# Tuning a minibinder against ribosomal protein uS5

The target is the bacterial small ribosomal subunit protein uS5.

Target sequence: MLTPKNSKERRNTSRPPRGANRQAADSKNTLTDKVVFINRCAKVVKGGRRFSFSALIVSGDRQGRVGVGFGKANEVSEAIRKATVAAHKCLLNVAITANTLPHEVVGEFGGGRVLLRPASPGTGVIAGGGVRAMMEVVGIRDVLAKSLGSSNPTNVVKATLNALTTLRKREQVDQVRGKTTPFQGFLAAG

Starting binder: DDDEEEDEIMDKQIALVNEAAQNGGMSRKNRRAFRALEREAREKGFKPVLKFQKDMKPMIKKYFGQ

Predicted starting complex, target first:
Amino acid sequence: MLTPKNSKERRNTSRPPRGANRQAADSKNTLTDKVVFINRCAKVVKGGRRFSFSALIVSGDRQGRVGVGFGKANEVSEAIRKATVAAHKCLLNVAITANTLPHEVVGEFGGGRVLLRPASPGTGVIAGGGVRAMMEVVGIRDVLAKSLGSSNPTNVVKATLNALTTLRKREQVDQVRGKTTPFQGFLAAG
Amino acid sequence: DDDEEEDEIMDKQIALVNEAAQNGGMSRKNRRAFRALEREAREKGFKPVLKFQKDMKPMIKKYFGQ
């Protein structure tokens, strides 16, 4: 009756991070930011014209976190800064596996449709513009992507984010289906 | 009209930035085109909207992954 059974065997499922106290060696909690699209509009005010710029930024830690931000300002650099701050505030965790996706997904937003397919190591990121930026900042190194709908950059990036947030690891699928016990009420000869 | 010419130059520079974002970098041809638009703006008396050294190089370095 001395010690409880110490049977906390770790599953063989690999996961980042690499252990409790080693994150600093590989990452300094550095977010990577990428510009996806810059747009311009003019505002007509008394005393002349004023320019307004908008920026679409994606950010991530290359370890499964990704965010999308939008910013608007009278200078491009300020629009980018505002968009970057916005992206940093809405980082989402994405289930990635072995530098790729756990399964194929399609994401949609507005008229945008994006198909993401897992790829073998060494394939690289086969994706256009905004989808490529999203893959790079989230830490997916091997993926096949196709943009199937609108080429609008905002719709494409948001469709990609929607696809990424629907990704599920095998562990999450097992929870949804209740695979912890075969027949909970019957206790069949099990 | 000066406003239309300024808008056109700015829109062309922004298009080059957006192409660079989509391609993950800016080609040598597009870098030359960007600088030519900057020079055109100065020659026409416009304040350059986007400058290669001030705006584009930091953007490439930080945001485009080159």

Nothing here is measured: both the structures and the effects on binding are computed predictions.

## Step 1: Met10Asp and Asn18Val

One would expect the Met10Asp/Asn18Val variant to bind far more weakly than the parent sequence, which stays. In the binder's first helix, Met10 lies against the target's Arg40, Phe51 and Phe53, while Asn18 rests on target Phe37 and hydrogen-bonds to the Ile38 backbone. The variant cannot be placed reliably. A carboxylate beside aromatic rings and a valine unable to make that bond could both contribute.

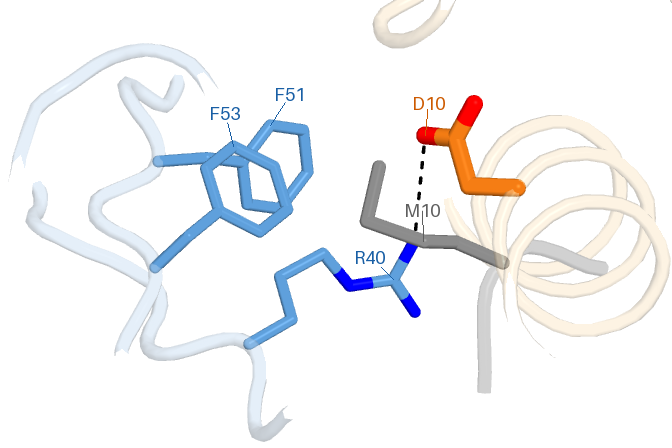
Met10Asp, with the old side chain in gray, the new in orange, and target Arg40, Phe51 and Phe53 in blue. These views use one predicted model apiece and draw its polar contacts as dashes; the text counts only contacts that most of the models share.

## Step 2: Asn18Thr and Met59Phe

The binder is changed by Asn18Thr and Met59Phe; predicted binding suffers, and both are dropped. Thr18 only grazes target Ile38, without the hydrogen bond. In the third helix, Met59 spans target Val35 and Ile80, whereas phenylalanine reaches only Val35. Binder Ala21 and Tyr63 also come away from target Val36 and Ile80, respectively.

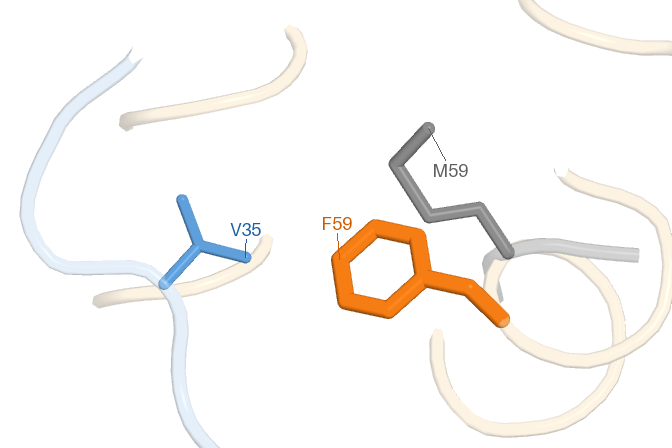
Met59Phe beside target Val35, with the old binder superposed on the new pose.

## Step 3: Ala21Lys and Tyr63Glu

I'd call Ala21Lys with Tyr63Glu a heavy loser for predicted binding, and the parent sequence stands. Binder Ala21 sits on target Val36, and Tyr63 covers target Asp33, Lys34, Val35 and Ile80. No dependable complex emerges for the variant, plausibly because both replacements bring charge to partly nonpolar surfaces, the glutamate also facing an aspartate.

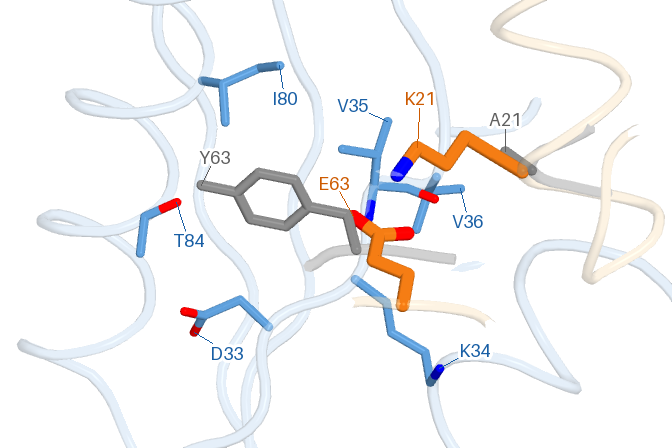
Tyr63Glu and Ala21Lys, overlaid on the earlier pose, near target Asp33, Lys34, Val35, Val36 and Ile80.

## Step 4: Asn18Ser

With Asn18Ser, the binder is predicted to bind less avidly, so asparagine stays. Serine gives up target Phe37 and the bond to the Ile38 backbone, probably for lack of reach. Binder Ala21 leaves target Val36 and Tyr63 leaves target Lys34; a new contact between binder Pro48 and target Phe51 does not appear to compensate.

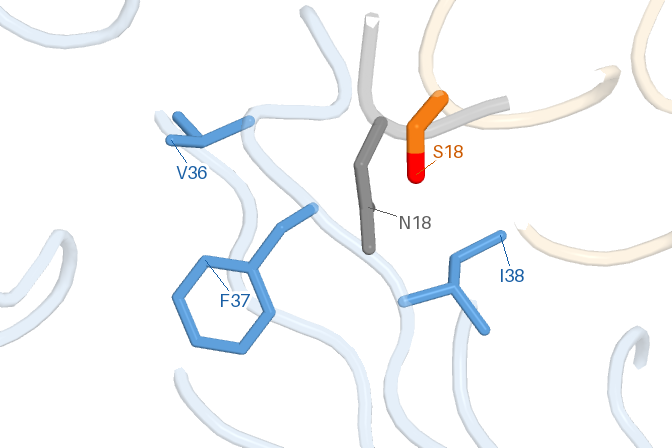
Asn18Ser beside target Val36, Phe37 and Ile38.

## Step 5: Phe64Tyr

The Phe64Tyr variant would be expected to bind about as tightly as the parent sequence, and is not adopted. Phe64, at the end of the binder's third helix, leans on target Val35, which tyrosine only brushes. Loosening this contact seems to cost little.

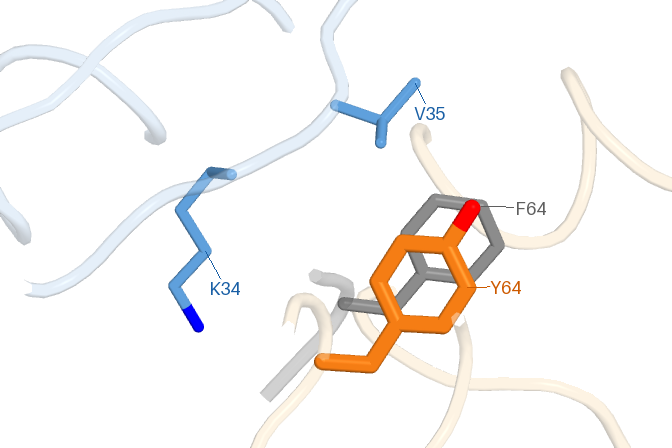
Phe64Tyr beside target Lys34 and Val35.

## Step 6: Asp3Tyr and Asn18Thr

The binder receives Asp3Tyr and Asn18Thr, with essentially no net effect on computed binding, and neither is kept. Tyr3 still touches target Arg49 but lacks the aspartate's salt bridge and backbone hydrogen bond. Thr18 again merely skims target Ile38. The contacts do not explain why these losses are tolerated, but Asn18 is evidently not indispensable in every setting.

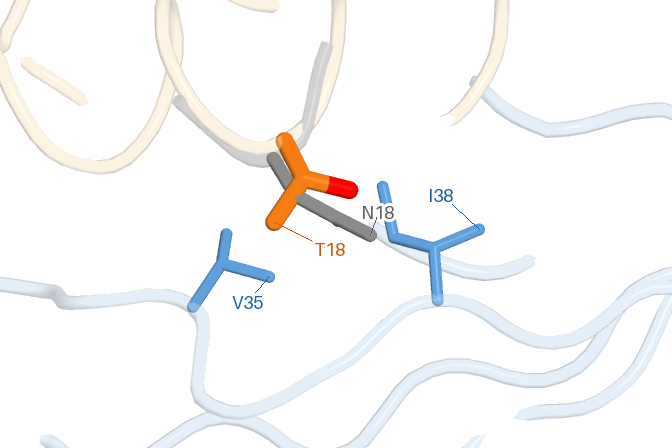
Asn18Thr near target Val35 and Ile38, with the old binder superposed on the new pose.

## Step 7: Asp11Glu and Tyr63Thr

I'd count Asp11Glu with Tyr63Thr as a loss for predicted binding, so the pair is discarded. Glu11 preserves the salt bridge to target Arg40 and lies along it, while binder Met10 loses touch with that arginine. Thr63 retains target Lys34 and bonds to the Asp33 backbone, but abandons Val35 and Ile80. I suspect the missing ring, although the replacements are not separated.

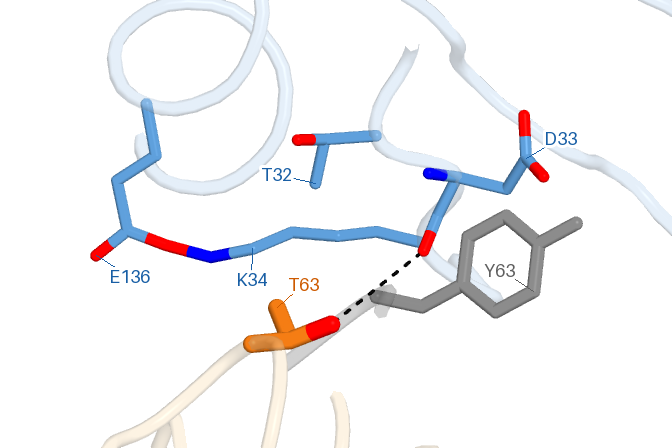
Tyr63Thr near target Thr32, Asp33 and Lys34, with the old binder superposed on the new pose.

## Step 8: Met10Glu and Ile14Lys

With Met10Glu and Ile14Lys, the modelled binder may well bind far less avidly, and the parent sequence remains. Met10 and Ile14, a helical turn apart, together cover target Ile38, Arg40, Phe51 and Phe53. The variant finds no convincing position, presumably because burying charges on this largely hydrophobic patch is costly.

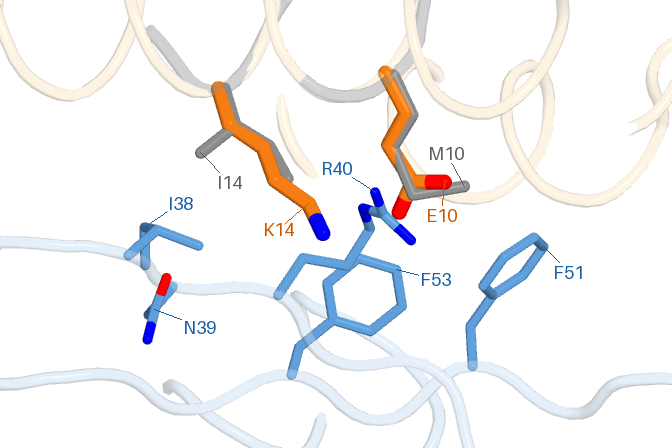
Met10Glu and Ile14Lys, overlaid on the earlier pose, with target Ile38, Arg40, Phe51 and Phe53.

## Step 9: Lys62Arg and Gly65Tyr

One would expect the Lys62Arg/Gly65Tyr variant to bind more tightly, and it becomes the parent sequence. Binder Lys62 hardly reaches target Asp33, whereas arginine, with its broad guanidinium group, forms a salt bridge to it. Position 65, in the binder's terminal loop, just grazes target Lys34 before and after. The bridge is a plausible explanation, but either replacement could be responsible.

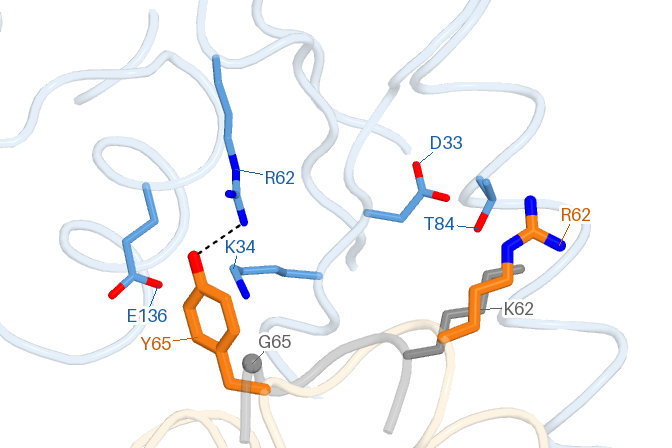
Lys62Arg and Gly65Tyr near target Asp33, Lys34 and Thr84.

## Step 10: Asp3Tyr and Asn18Asp

The binder is changed by Asp3Tyr and Asn18Asp; severe impairment is predicted, and both are rejected. Tyr3 again forfeits the polar bonds to target Arg49. Asp18 loses target Phe37 and the Ile38 backbone, only brushing Val36, while binder Val17 picks up Ile38. Since Asp3Tyr is tolerated alongside Thr18 in step 6, suspicion falls on Asp18, which is charged and lacks asparagine's hydrogen-bond donor, though the parent sequences differ.

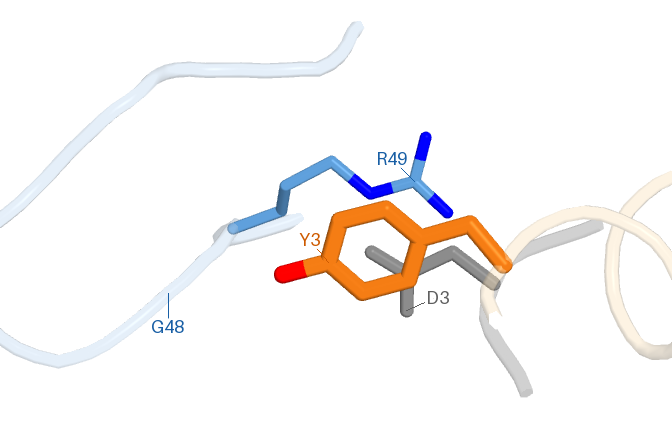
Asp3Tyr beside target Gly48 and Arg49, with the old binder superposed on the new pose.

## Step 11: Val49Leu

I'd call Val49Leu a big winner for predicted binding, and it enters the parent sequence. Val49, in the third helix, touches target Phe53, yet leucine makes no lasting target contact. Instead, binder Phe52 takes over that ring, Lys51 forms a salt bridge with target Glu75, and Asp55 hydrogen-bonds to the backbone of target Val76.

In exchange, binder Leu50 leaves target Val76, Ala21 leaves target Val35, and binder Arg62 loses its bridge to target Asp33. The benefit looks indirect: leucine probably changes how the third helix sits, presenting its neighbours to the target.

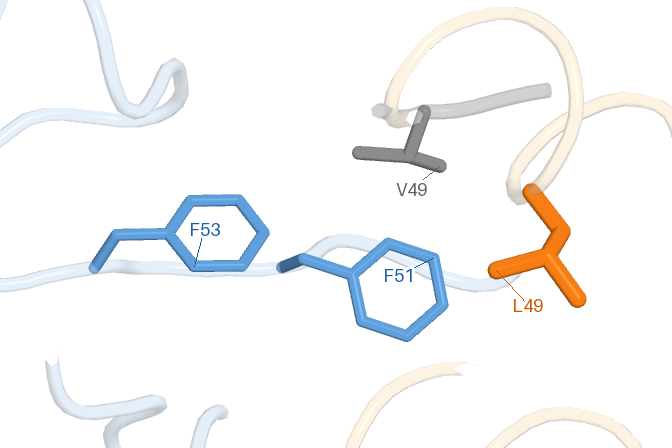
Val49Leu with target Phe51 and Phe53.

## Step 12: Ala21Met and Gln22His

With Ala21Met and Gln22His, the binder is expected to bind far less avidly, and neither goes forward. Met21 extends alanine's contact with target Val36 to Val35 and Phe37. His22 keeps glutamine's contact with target Gly129 and adds backbone hydrogen bonds with Gly129 and Arg132. However, binder Tyr63 loses target Asp33 and Ile80, and binder Phe64 loses target Val35. Extra bulk on the first helix may prise away the end of the third.

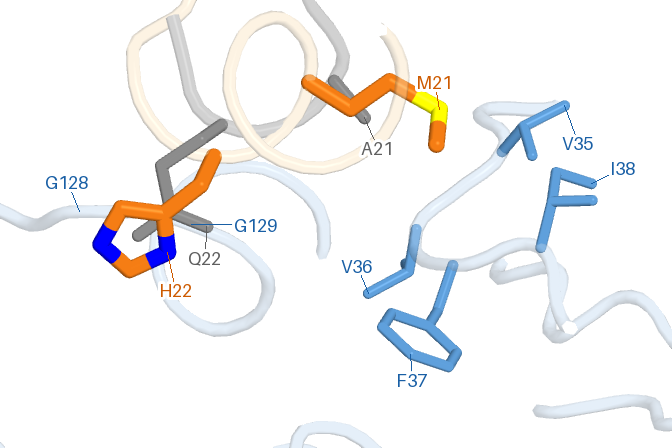
Ala21Met and Gln22His with target Val35, Val36, Phe37 and Gly129.

## Step 13: Asp3Tyr and Met59Phe

The Asp3Tyr/Met59Phe variant would be expected to bind much more weakly than the parent sequence, which is retained. Tyr3 sacrifices the salt bridge to target Arg49. Phe59 adds target Val35 and Ile38 to methionine's Ile80 contact, but binder Ile14 loses target Phe53 and Tyr63 loses target Asp33 and Val35. Both variants carrying Phe59 fare poorly, suggesting that the ring crowds its neighbours, though neither isolates it.

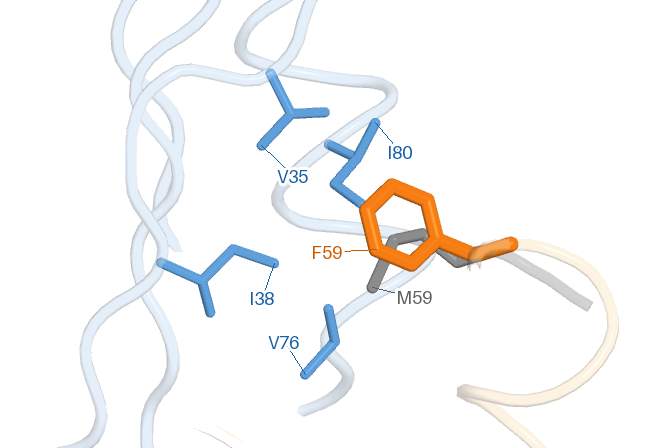
Met59Phe among target Val35, Ile38, Val76 and Ile80.

## Step 14: Glu6Val and Met59Val

The binder takes Glu6Val and Met59Val; computed binding is enhanced, and both join the parent sequence. Val6 trades a salt bridge with target Arg49 for a glancing contact with Phe51. Val59 keeps target Ile80 and adds Ser77. Binder Asp3 regains its backbone bond to target Arg49, and Asp55 leans on target Glu75 rather than Ser77, while binder Lys51 loses its salt bridge. A compact residue at 59 may fit the target helix better, but the credit cannot be divided.

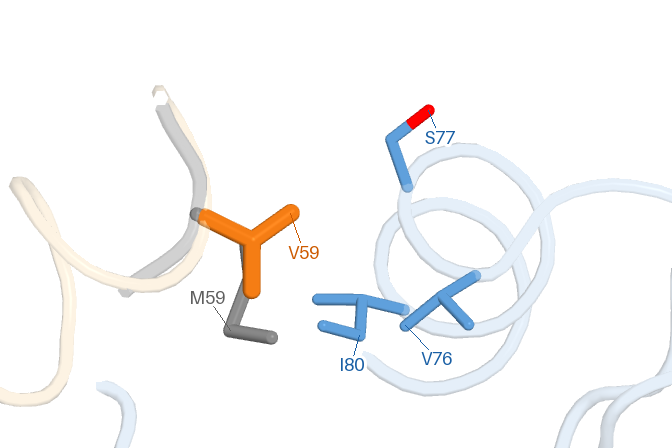
Met59Val against target Val76, Ser77 and Ile80.

## Step 15: Ile14Lys and Asp55Leu

I'd call Ile14Lys with Asp55Leu a loser for predicted binding, and both are set aside. The binder docks differently. Lys14 meets target Ser77 instead of Ile38, Arg40 and Phe53, and Leu55 lands on target Asp33, Lys34, Val35 and Ile80. Binder Asp55, despite the like charge of nearby target Glu75, hydrogen-bonds to the target backbone at Val76 and Ser77 and to the serine's hydroxyl. Losing these bonds along with a hydrophobic anchor plausibly dislodges the original arrangement.

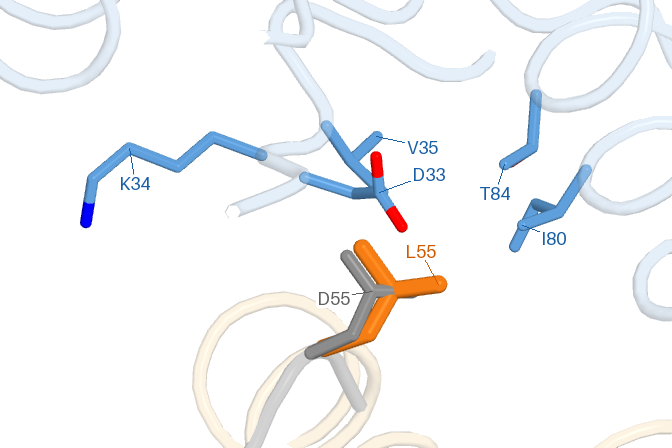
Asp55Leu near target Asp33, Lys34, Val35 and Ile80, with the old binder superposed on the new pose.

## Step 16: Ile14Val

With Ile14Val, the binder is predicted to bind much as before, so isoleucine stays. Valine holds on to target Ile38 but falls short of Arg40 and Phe53. A branched, nonpolar side chain against Ile38 appears sufficient.

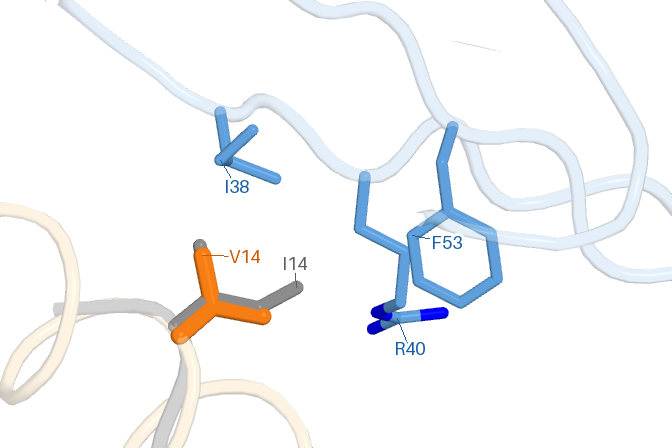
Ile14Val with target Ile38, Arg40 and Phe53.

## The resulting design

The best design carries Glu6Val, Val49Leu, Met59Val, Lys62Arg and Gly65Tyr. It has a confidently modelled interface and is predicted to bind far better than the starting binder.

Final sequence: DDDEEVDEIMDKQIALVNEAAQNGGMSRKNRRAFRALEREAREKGFKPLLKFQKDMKPVIKRYFYQ

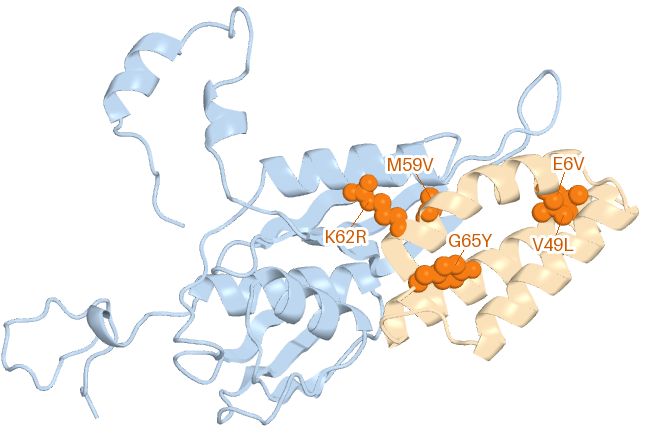
The final complex, with the target pale blue, the binder pale orange and the replaced side chains as orange spheres.

## What uS5 wants from a binder

The predictions favor a first helix with nonpolar residues at 10 and 14, covering target Ile38, Phe51 and Phe53, and acidic residues at 3, 7 and 11, meeting target Arg40 and Arg49. The acid at binder position 6 is dispensable. Asparagine is the safest choice at 18, where it bonds to the target strand's backbone, and 21 seems best left small.

On the third helix, they favor leucine at 49, apparently for positioning, with Phe52 against target Phe53 and Val76, and Asp55 bonded to the target helix's backbone. Nonpolar Met56, compact Val59 and aromatic Tyr63 and Phe64 complete the binder's cover of target Val76, Ile80 and Val35.

The predictions argue against charge at binder positions 10, 14, 18, 21 and 63, and against added bulk at 21 and 59, although these warnings come from paired replacements. They also discourage gaining contacts at one residue at the expense of its neighbours' fit.